# Reading the interface of a minibinder against a Vibrio enzyme

The target is a Vibrio enzyme that generates urea and glyoxylate. The site combines a largely hydrophobic patch of β-strands with a neighbouring loop that carries several acidic residues.

Target sequence: MKTLELEPLTKSGFEPFGEVIETEESDFFFINSESGQRFHGLGEVSVEDDTNPLISIVRAKGVSSSIKIDLLEKHPIGSQAFFPLNGERFIVVVAEGGDEIDESTIKAFVSNGKQGVNYRQNAWHYLLFAWNKDTDFLTVDRAGEDNCIVRHLSEEFIIQL

The starting binder has 63 residues and meets the site with four strands: MEPERRVRRERERFEDMDGREYYARIRIEDYREDGRLIRTIRIEVYDENGNEILHLYRERPLR

Here is the predicted structure of the unmutated complex.
Amino acid sequence: MKTLELEPLTKSGFEPFGEVIETEESDFFFINSESGQRFHGLGEVSVEDDTNPLISIVRAKGVSSSIKIDLLEKHPIGSQAFFPLNGERFIVVVAEGGDEIDESTIKAFVSNGKQGVNYRQNAWHYLLFAWNKDTDFLTVDRAGEDNCIVRHLSEEFIIQL
Amino acid sequence: MEPERRVRRERERFEDMDGREYYARIRIEDYREDGRLIRTIRIEVYDENGNEILHLYRERPLR
Repeated sequence: MKTLELEPLTKSGFEPFGEVIETEESDFFFINSESGQRFHGLGEVSVEDDTNPLISIVRAKGVSSSIKIDLLEKHPIGSQAFFPLNGERFIVVVAEGGDEIDESTIKAFVSNGKQGVNYRQNAWHYLLFAWNKDTDFLTVDRAGEDNCIVRHLSEEFIIQL
Repeated sequence: MEPERRVRRERERFEDMDGREYYARIRIEDYREDGRLIRTIRIEVYDENGNEILHLYRERPLR
């Protein structure tokens, strides 16, 4: 069992896995006579089977103890975005790889409370969970049949909360 | 027979567990450019103060 150290979630650090959804230091232009800002294209949505994108809320219970990471999942047909609606921080666990997970690349990122993620199609990631407080996550993925491949890790990893 | 153009525009309001309101737009538009059919997908979400908190986009050719 190996301990994963938490890294700050940043666009550059997350780049192999997808986009960080955040407005801080992101490009925008003014709308509505400068009463609003539009942050165009914070992430790229993929729906490769021509189904429609789906917006949902995932209501996740908070976890405050250590978390064992023994599997990852990926979505081969589309991207998947999560954005916490309550300003809460959350943790994402990702790894590189194709059909198999490259466990030597596993990383854990912690958000700053103003960030979401958009997992790129086929990005290996751990299941969504909330840290400490129950959290509503705005979710954007595809409508349709299950789009999920799961692989068990050869080692167990742990995140100390 | 398949539609010549597919356009889908949806607007939804929803609340989080604290009762804060959000609204979202989904726009899926197909258009023809130089003989190729192209799909754009746009998702916009705004908080209760009208601030944009999420904007996802893609443009791709259709098969």

All structures and binding effects here come from computation, with nothing measured. Each variant is made from, and compared with, the best design so far, and mutations always refer to the binder.

## The acidic loop and the strand face

Arg42→Ile + Arg58→Leu: predicted engagement of the target wanes sharply. In the starting design, binder Arg42 hydrogen-bonds to target His40, while Arg58 forms salt bridges with target Glu44 and Glu48. Hydrocarbon side chains can do neither job, though the variant has no reliable pose to show which loss matters.

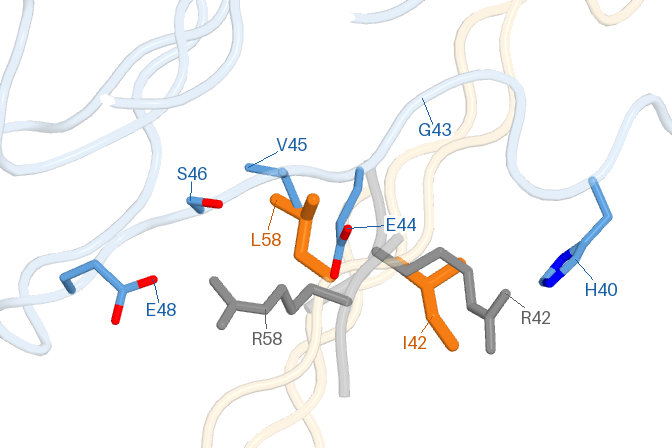
Arg42→Ile + Arg58→Leu laid onto the earlier pose near target His40, Glu44 and Glu48, with old side chains gray, new ones orange and target residues blue. In every panel, a dashed line is a polar contact in that particular model; the text counts only contacts that most of the models share.

With Arg8→Leu + Arg58→Ala, modelled binding deteriorates badly. Binder Arg8 normally rests against target Asn52, and alanine at 58 has neither the reach nor the charge for the target's glutamates. The placement becomes uncertain, and either mutation could be responsible.

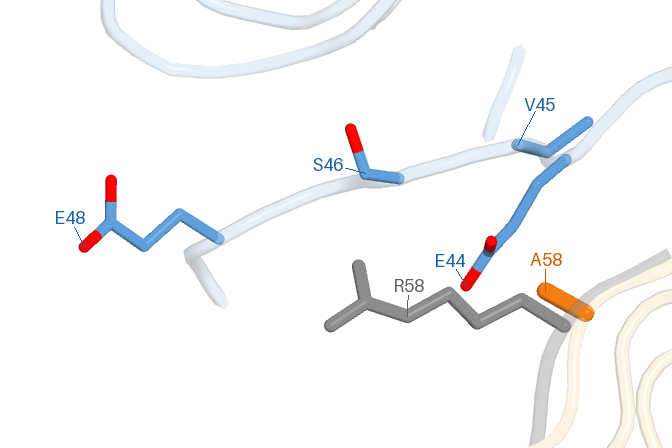
Arg58→Ala beside target Glu44, Val45, Ser46 and Glu48.

Tyr22→Met greatly weakens predicted affinity. The tyrosine lies against target Leu85 and hydrogen-bonds to its backbone. Methionine stays hydrophobic but lacks the ring and hydroxyl, and no dependable pose emerges, which suggests that one or both help seat the binder.

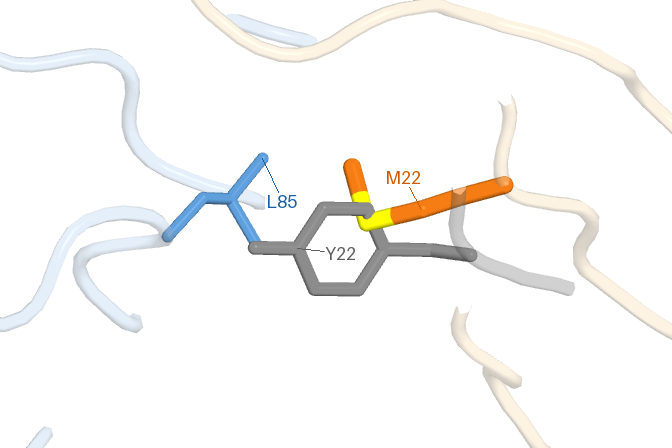
Tyr22→Met beside target Leu85.

For Ile26→Val + Glu52→His, computed binding goes down. Valine still contacts target Ile55. Histidine stays against target Arg38 but gives up the glutamate's salt bridge to it, along with a hydrogen bond to the backbone of target Phe39. Losing an acid opposite an arginine is a plausible cause, though this pairing cannot prove it.

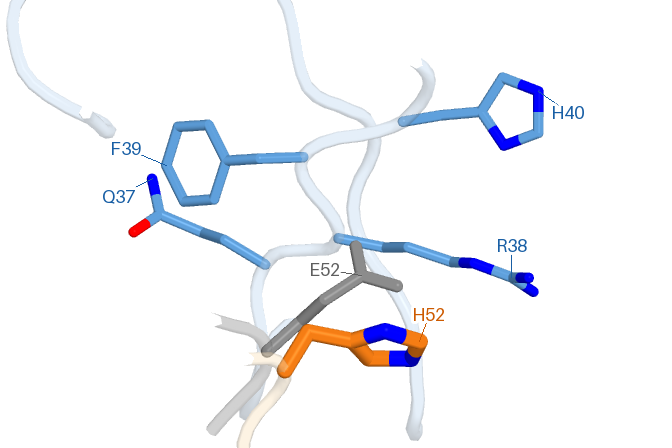
Glu52→His near target Gln37, Arg38, Phe39 and His40.

Predicted engagement persists almost unchanged with Arg60→His. The arginine's salt bridge to target Asp50 disappears, and histidine only grazes target Asp49. That bridge seems dispensable, perhaps because binder Arg39 also pairs with the same aspartate.

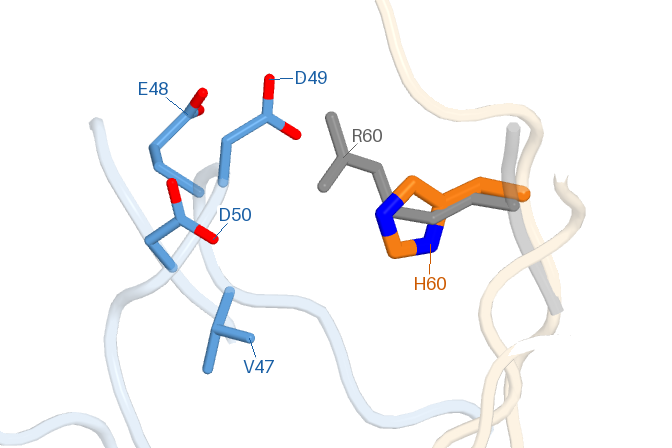
Arg60→His along target Val47, Glu48, Asp49 and Asp50.

Phe14→Ile + Ile53→Trp: binding is predicted to fall far below the best design so far. Position 14 keeps target Ile57 but loses Leu138, while the tryptophan spreads from target Phe83 onto Leu85 and Leu138. Elsewhere, binder Arg39 loses its bridge to target Asp50. The bulky ring may shift how the binder sits, although the branched isoleucine could also be at fault.

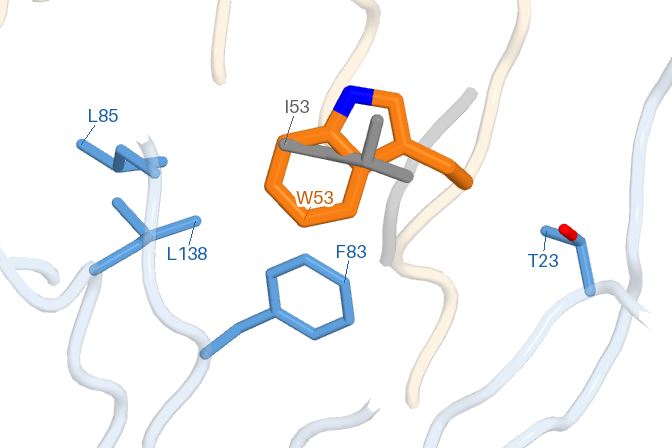
Ile53→Trp among target Thr23, Phe83, Leu85 and Leu138.

## The two ends of the site

Asp16→Glu + Leu56→Val weakens expected affinity severely, leaving no trustworthy pose. Binder Asp16 sits against target Leu85 and Asp136, and Leu56 covers target Gly43, Val45 and Val140. Both swaps preserve the chemistry but alter the length, so fit may be tight at one or both positions.

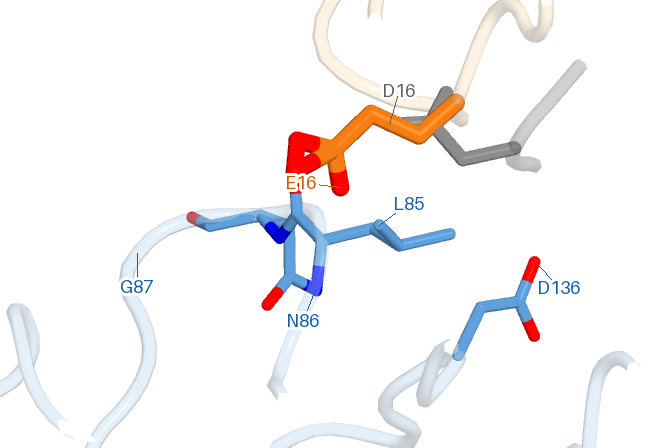
Asp16→Glu near target Leu85, Asn86 and Asp136.

The predicted direction for Arg25→Glu + Arg60→Pro is downward. Removing binder Arg25 relieves a like-charge approach to target Arg38, but the glutamate finds no lasting partner. Proline also loses contact, and binder Arg39 no longer forms its salt bridge with target Asp50. Since histidine is tolerated at 60, proline's constraint on the strand backbone is one possible culprit.

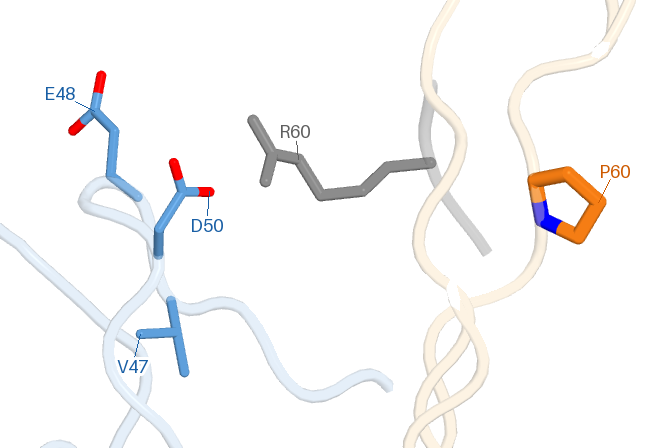
Arg60→Pro near target Val47, Glu48 and Asp50.

Modelled engagement drops steeply with Ala24→Glu. The alanine only brushes target Ile55, but slight contact need not mean spare room. Glutamate would push a larger, charged group toward a hydrophobic surface, which probably explains why the variant cannot be placed with confidence.

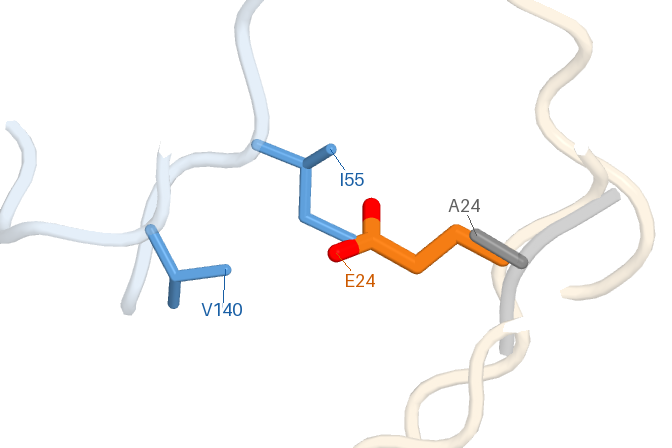
Ala24→Glu laid onto the earlier pose near target Ile55 and Val140.

Asp16→Tyr + Met17→His: computed binding deteriorates heavily, with no convincing pose. Binder Met17 lies across target Arg59, Asp134, Thr135 and Asp136, and its backbone hydrogen-bonds to the last of these. Rigid rings may fit poorly where a short acid and a flexible methionine sit, but their effects cannot be separated.

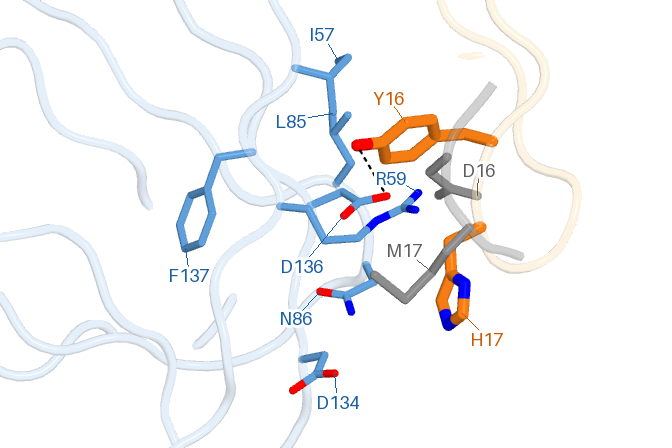
Asp16→Tyr + Met17→His near target Arg59, Leu85, Asp134 and Asp136.

Asp18→Asn improves predicted affinity. The aspartate hydrogen-bonds to target Asn86, whereas the asparagine hardly reaches it. Binder His55 gains a hydrogen bond to target Arg38, but Arg39 and Arg42 lose their links to target Asp50 and His40. The contacts offer no clear explanation, though shedding negative charge near an acidic target may help. This becomes the best design so far.

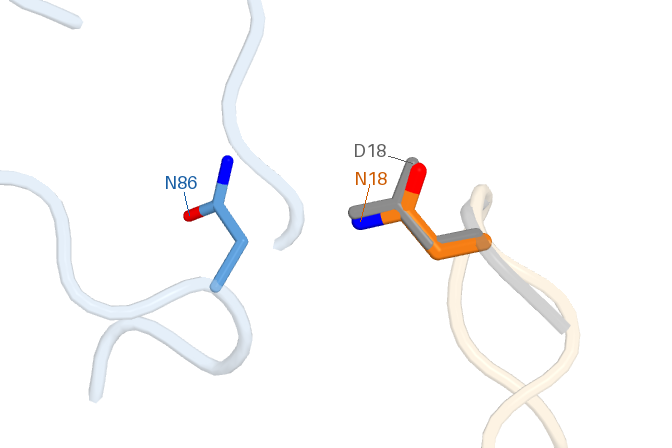
Asp18→Asn beside target Asn86.

## The first strand and the charged rim

On that background, Glu12→Gln + Phe14→Leu moves predicted binding upward. Binder Glu12 has no stable contact, but glutamine, whose amide can donate a hydrogen bond, makes one to the backbone of target Ile55. Leucine keeps target Ile57 and releases Leu138, which binder Leu54 contacts in this model. Binder Ala24 also settles against target Ile55, and Arg39 regains its bridge to target Asp50. Neither mutation can take sole credit, and both are carried forward with Asn18.

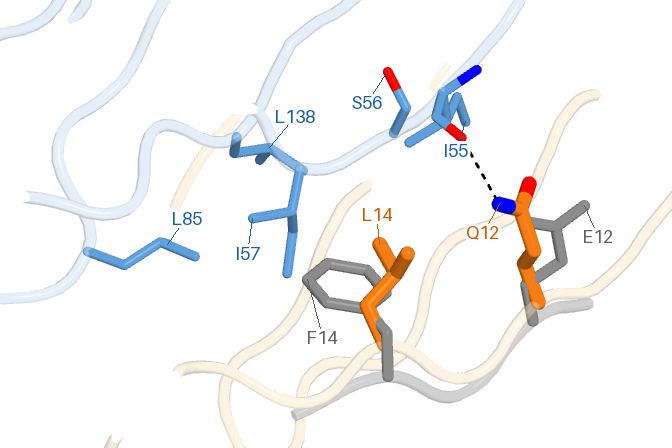
Glu12→Gln + Phe14→Leu near target Ile55, Ser56, Ile57 and Leu138.

With Arg58→Leu alone, expected engagement wanes. Leucine still lies against target Glu44 and Val45, but the salt bridges to Glu44 and Glu48 are gone. This isolates position 58 and suggests that packing cannot stand in for its positive charge, consistent with the earlier paired mutations there.

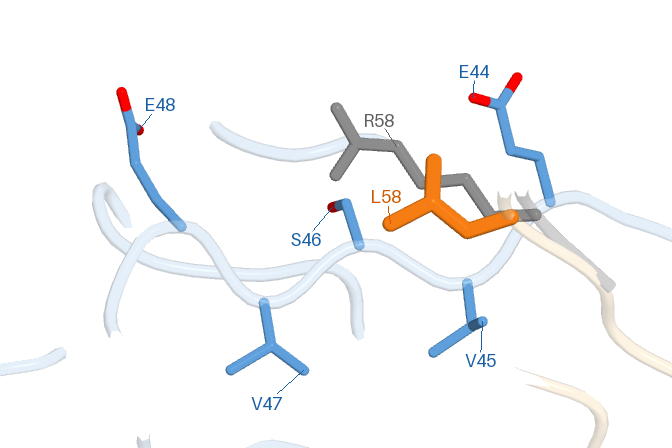
Arg58→Leu along target Glu44, Val45, Ser46 and Glu48.

Glu15→Asp + Asp16→Asn: modelled binding is far poorer than in the best design so far. Position 15 remains marginal, while Asn16 keeps the aspartate's contacts and adds a hydrogen bond to the backbone of target Leu85. However, binder Arg8 lets go of target Asn52, and Leu14 of target Ile57. The local gain may come with a poorer seating of the whole first strand.

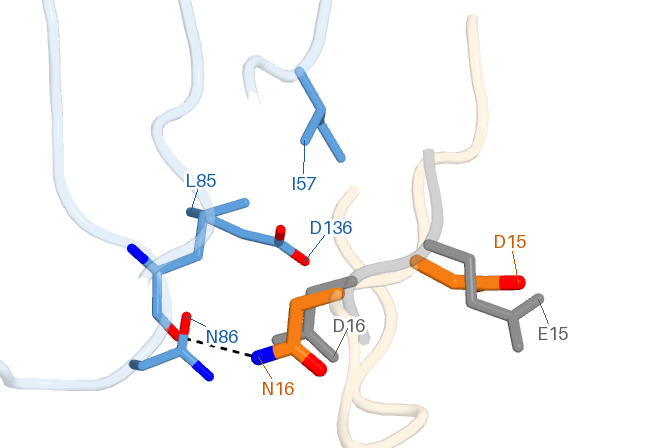
Glu15→Asp + Asp16→Asn near target Ile57, Leu85, Asn86 and Asp136.

Asp16→Arg sharply weakens predicted affinity and leaves the pose unresolved. Arginine might look like a natural partner for target Asp136, but it is much longer than the aspartate tucked between that residue and target Leu85. Every variant altering position 16 fares badly, so both compact size and the carboxylate may matter, although only this one isolates the position.

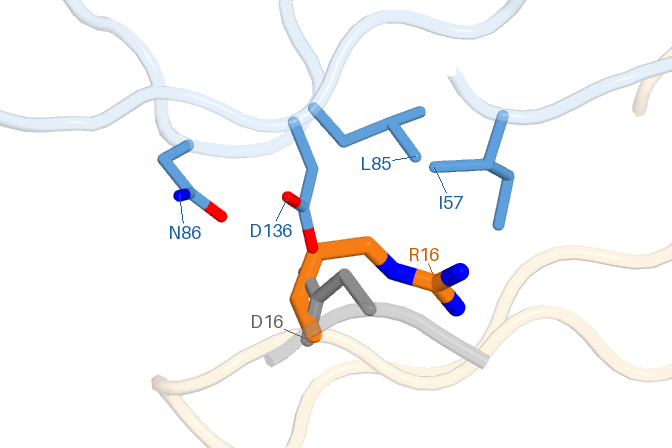
Asp16→Arg near target Ile57, Leu85, Asn86 and Asp136.

For Arg58→Gln + Arg60→Asn, computed binding heads downward. Glutamine keeps target Val45 and Ser46 but forms no salt bridges, and asparagine loses target Asp50. The single mutations tried at these positions make the lost charge at 58 the likelier cause.

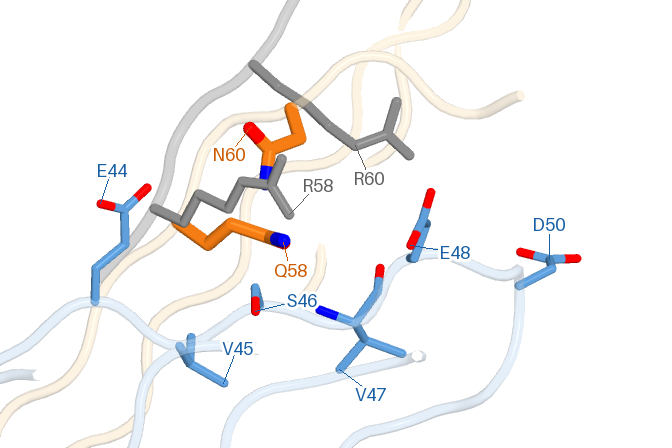
Arg58→Gln + Arg60→Asn near target Glu44, Ser46, Glu48 and Asp50.

## What the site asks of a binder

The best design overall carries Glu12→Gln + Phe14→Leu + Asp18→Asn. It has a confidently modelled interface and is predicted to bind far better than the start.

Final sequence: MEPERRVRRERQRLEDMNGREYYARIRIEDYREDGRLIRTIRIEVYDENGNEILHLYRERPLR

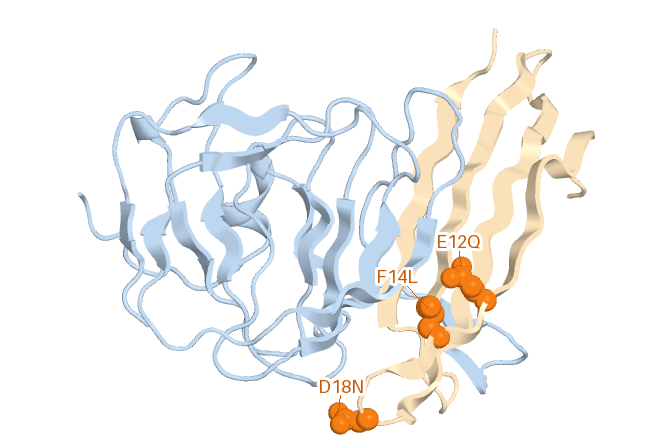
The whole final complex, with the target pale blue, the binder pale orange and the side chains that differ from the start as orange spheres.

The predictions favor a hydrophobic centre with matched charges around it. In the model, binder Ile26, Ile43, Leu54 and Leu56 cover a patch including target Val45, Ile55, Leu138 and Val140. Binder His55 and Tyr57 pair backbone to backbone with target Leu42, Gly43 and Val45, an arrangement worth preserving.

Single mutations give the clearest preferences: keep binder Tyr22 against target Leu85, a small Ala24 facing target Ile55, Asp16 beside target Asp136, and a positive Arg58 for target Glu44 and Glu48. Neutral asparagine is favored over aspartate at 18, and position 60 tolerates histidine.

Paired mutations lend softer support to binder Gln12 together with Leu14, to a flexible Met17, and to an acidic Glu52 opposite target Arg38. The predictions argue against adding bulk at 16 or 24, burying charge against the hydrophobic patch, or neutralizing 58. They also advise caution with tryptophan at 53 and proline at 60, and against judging a mutation by its new contacts alone.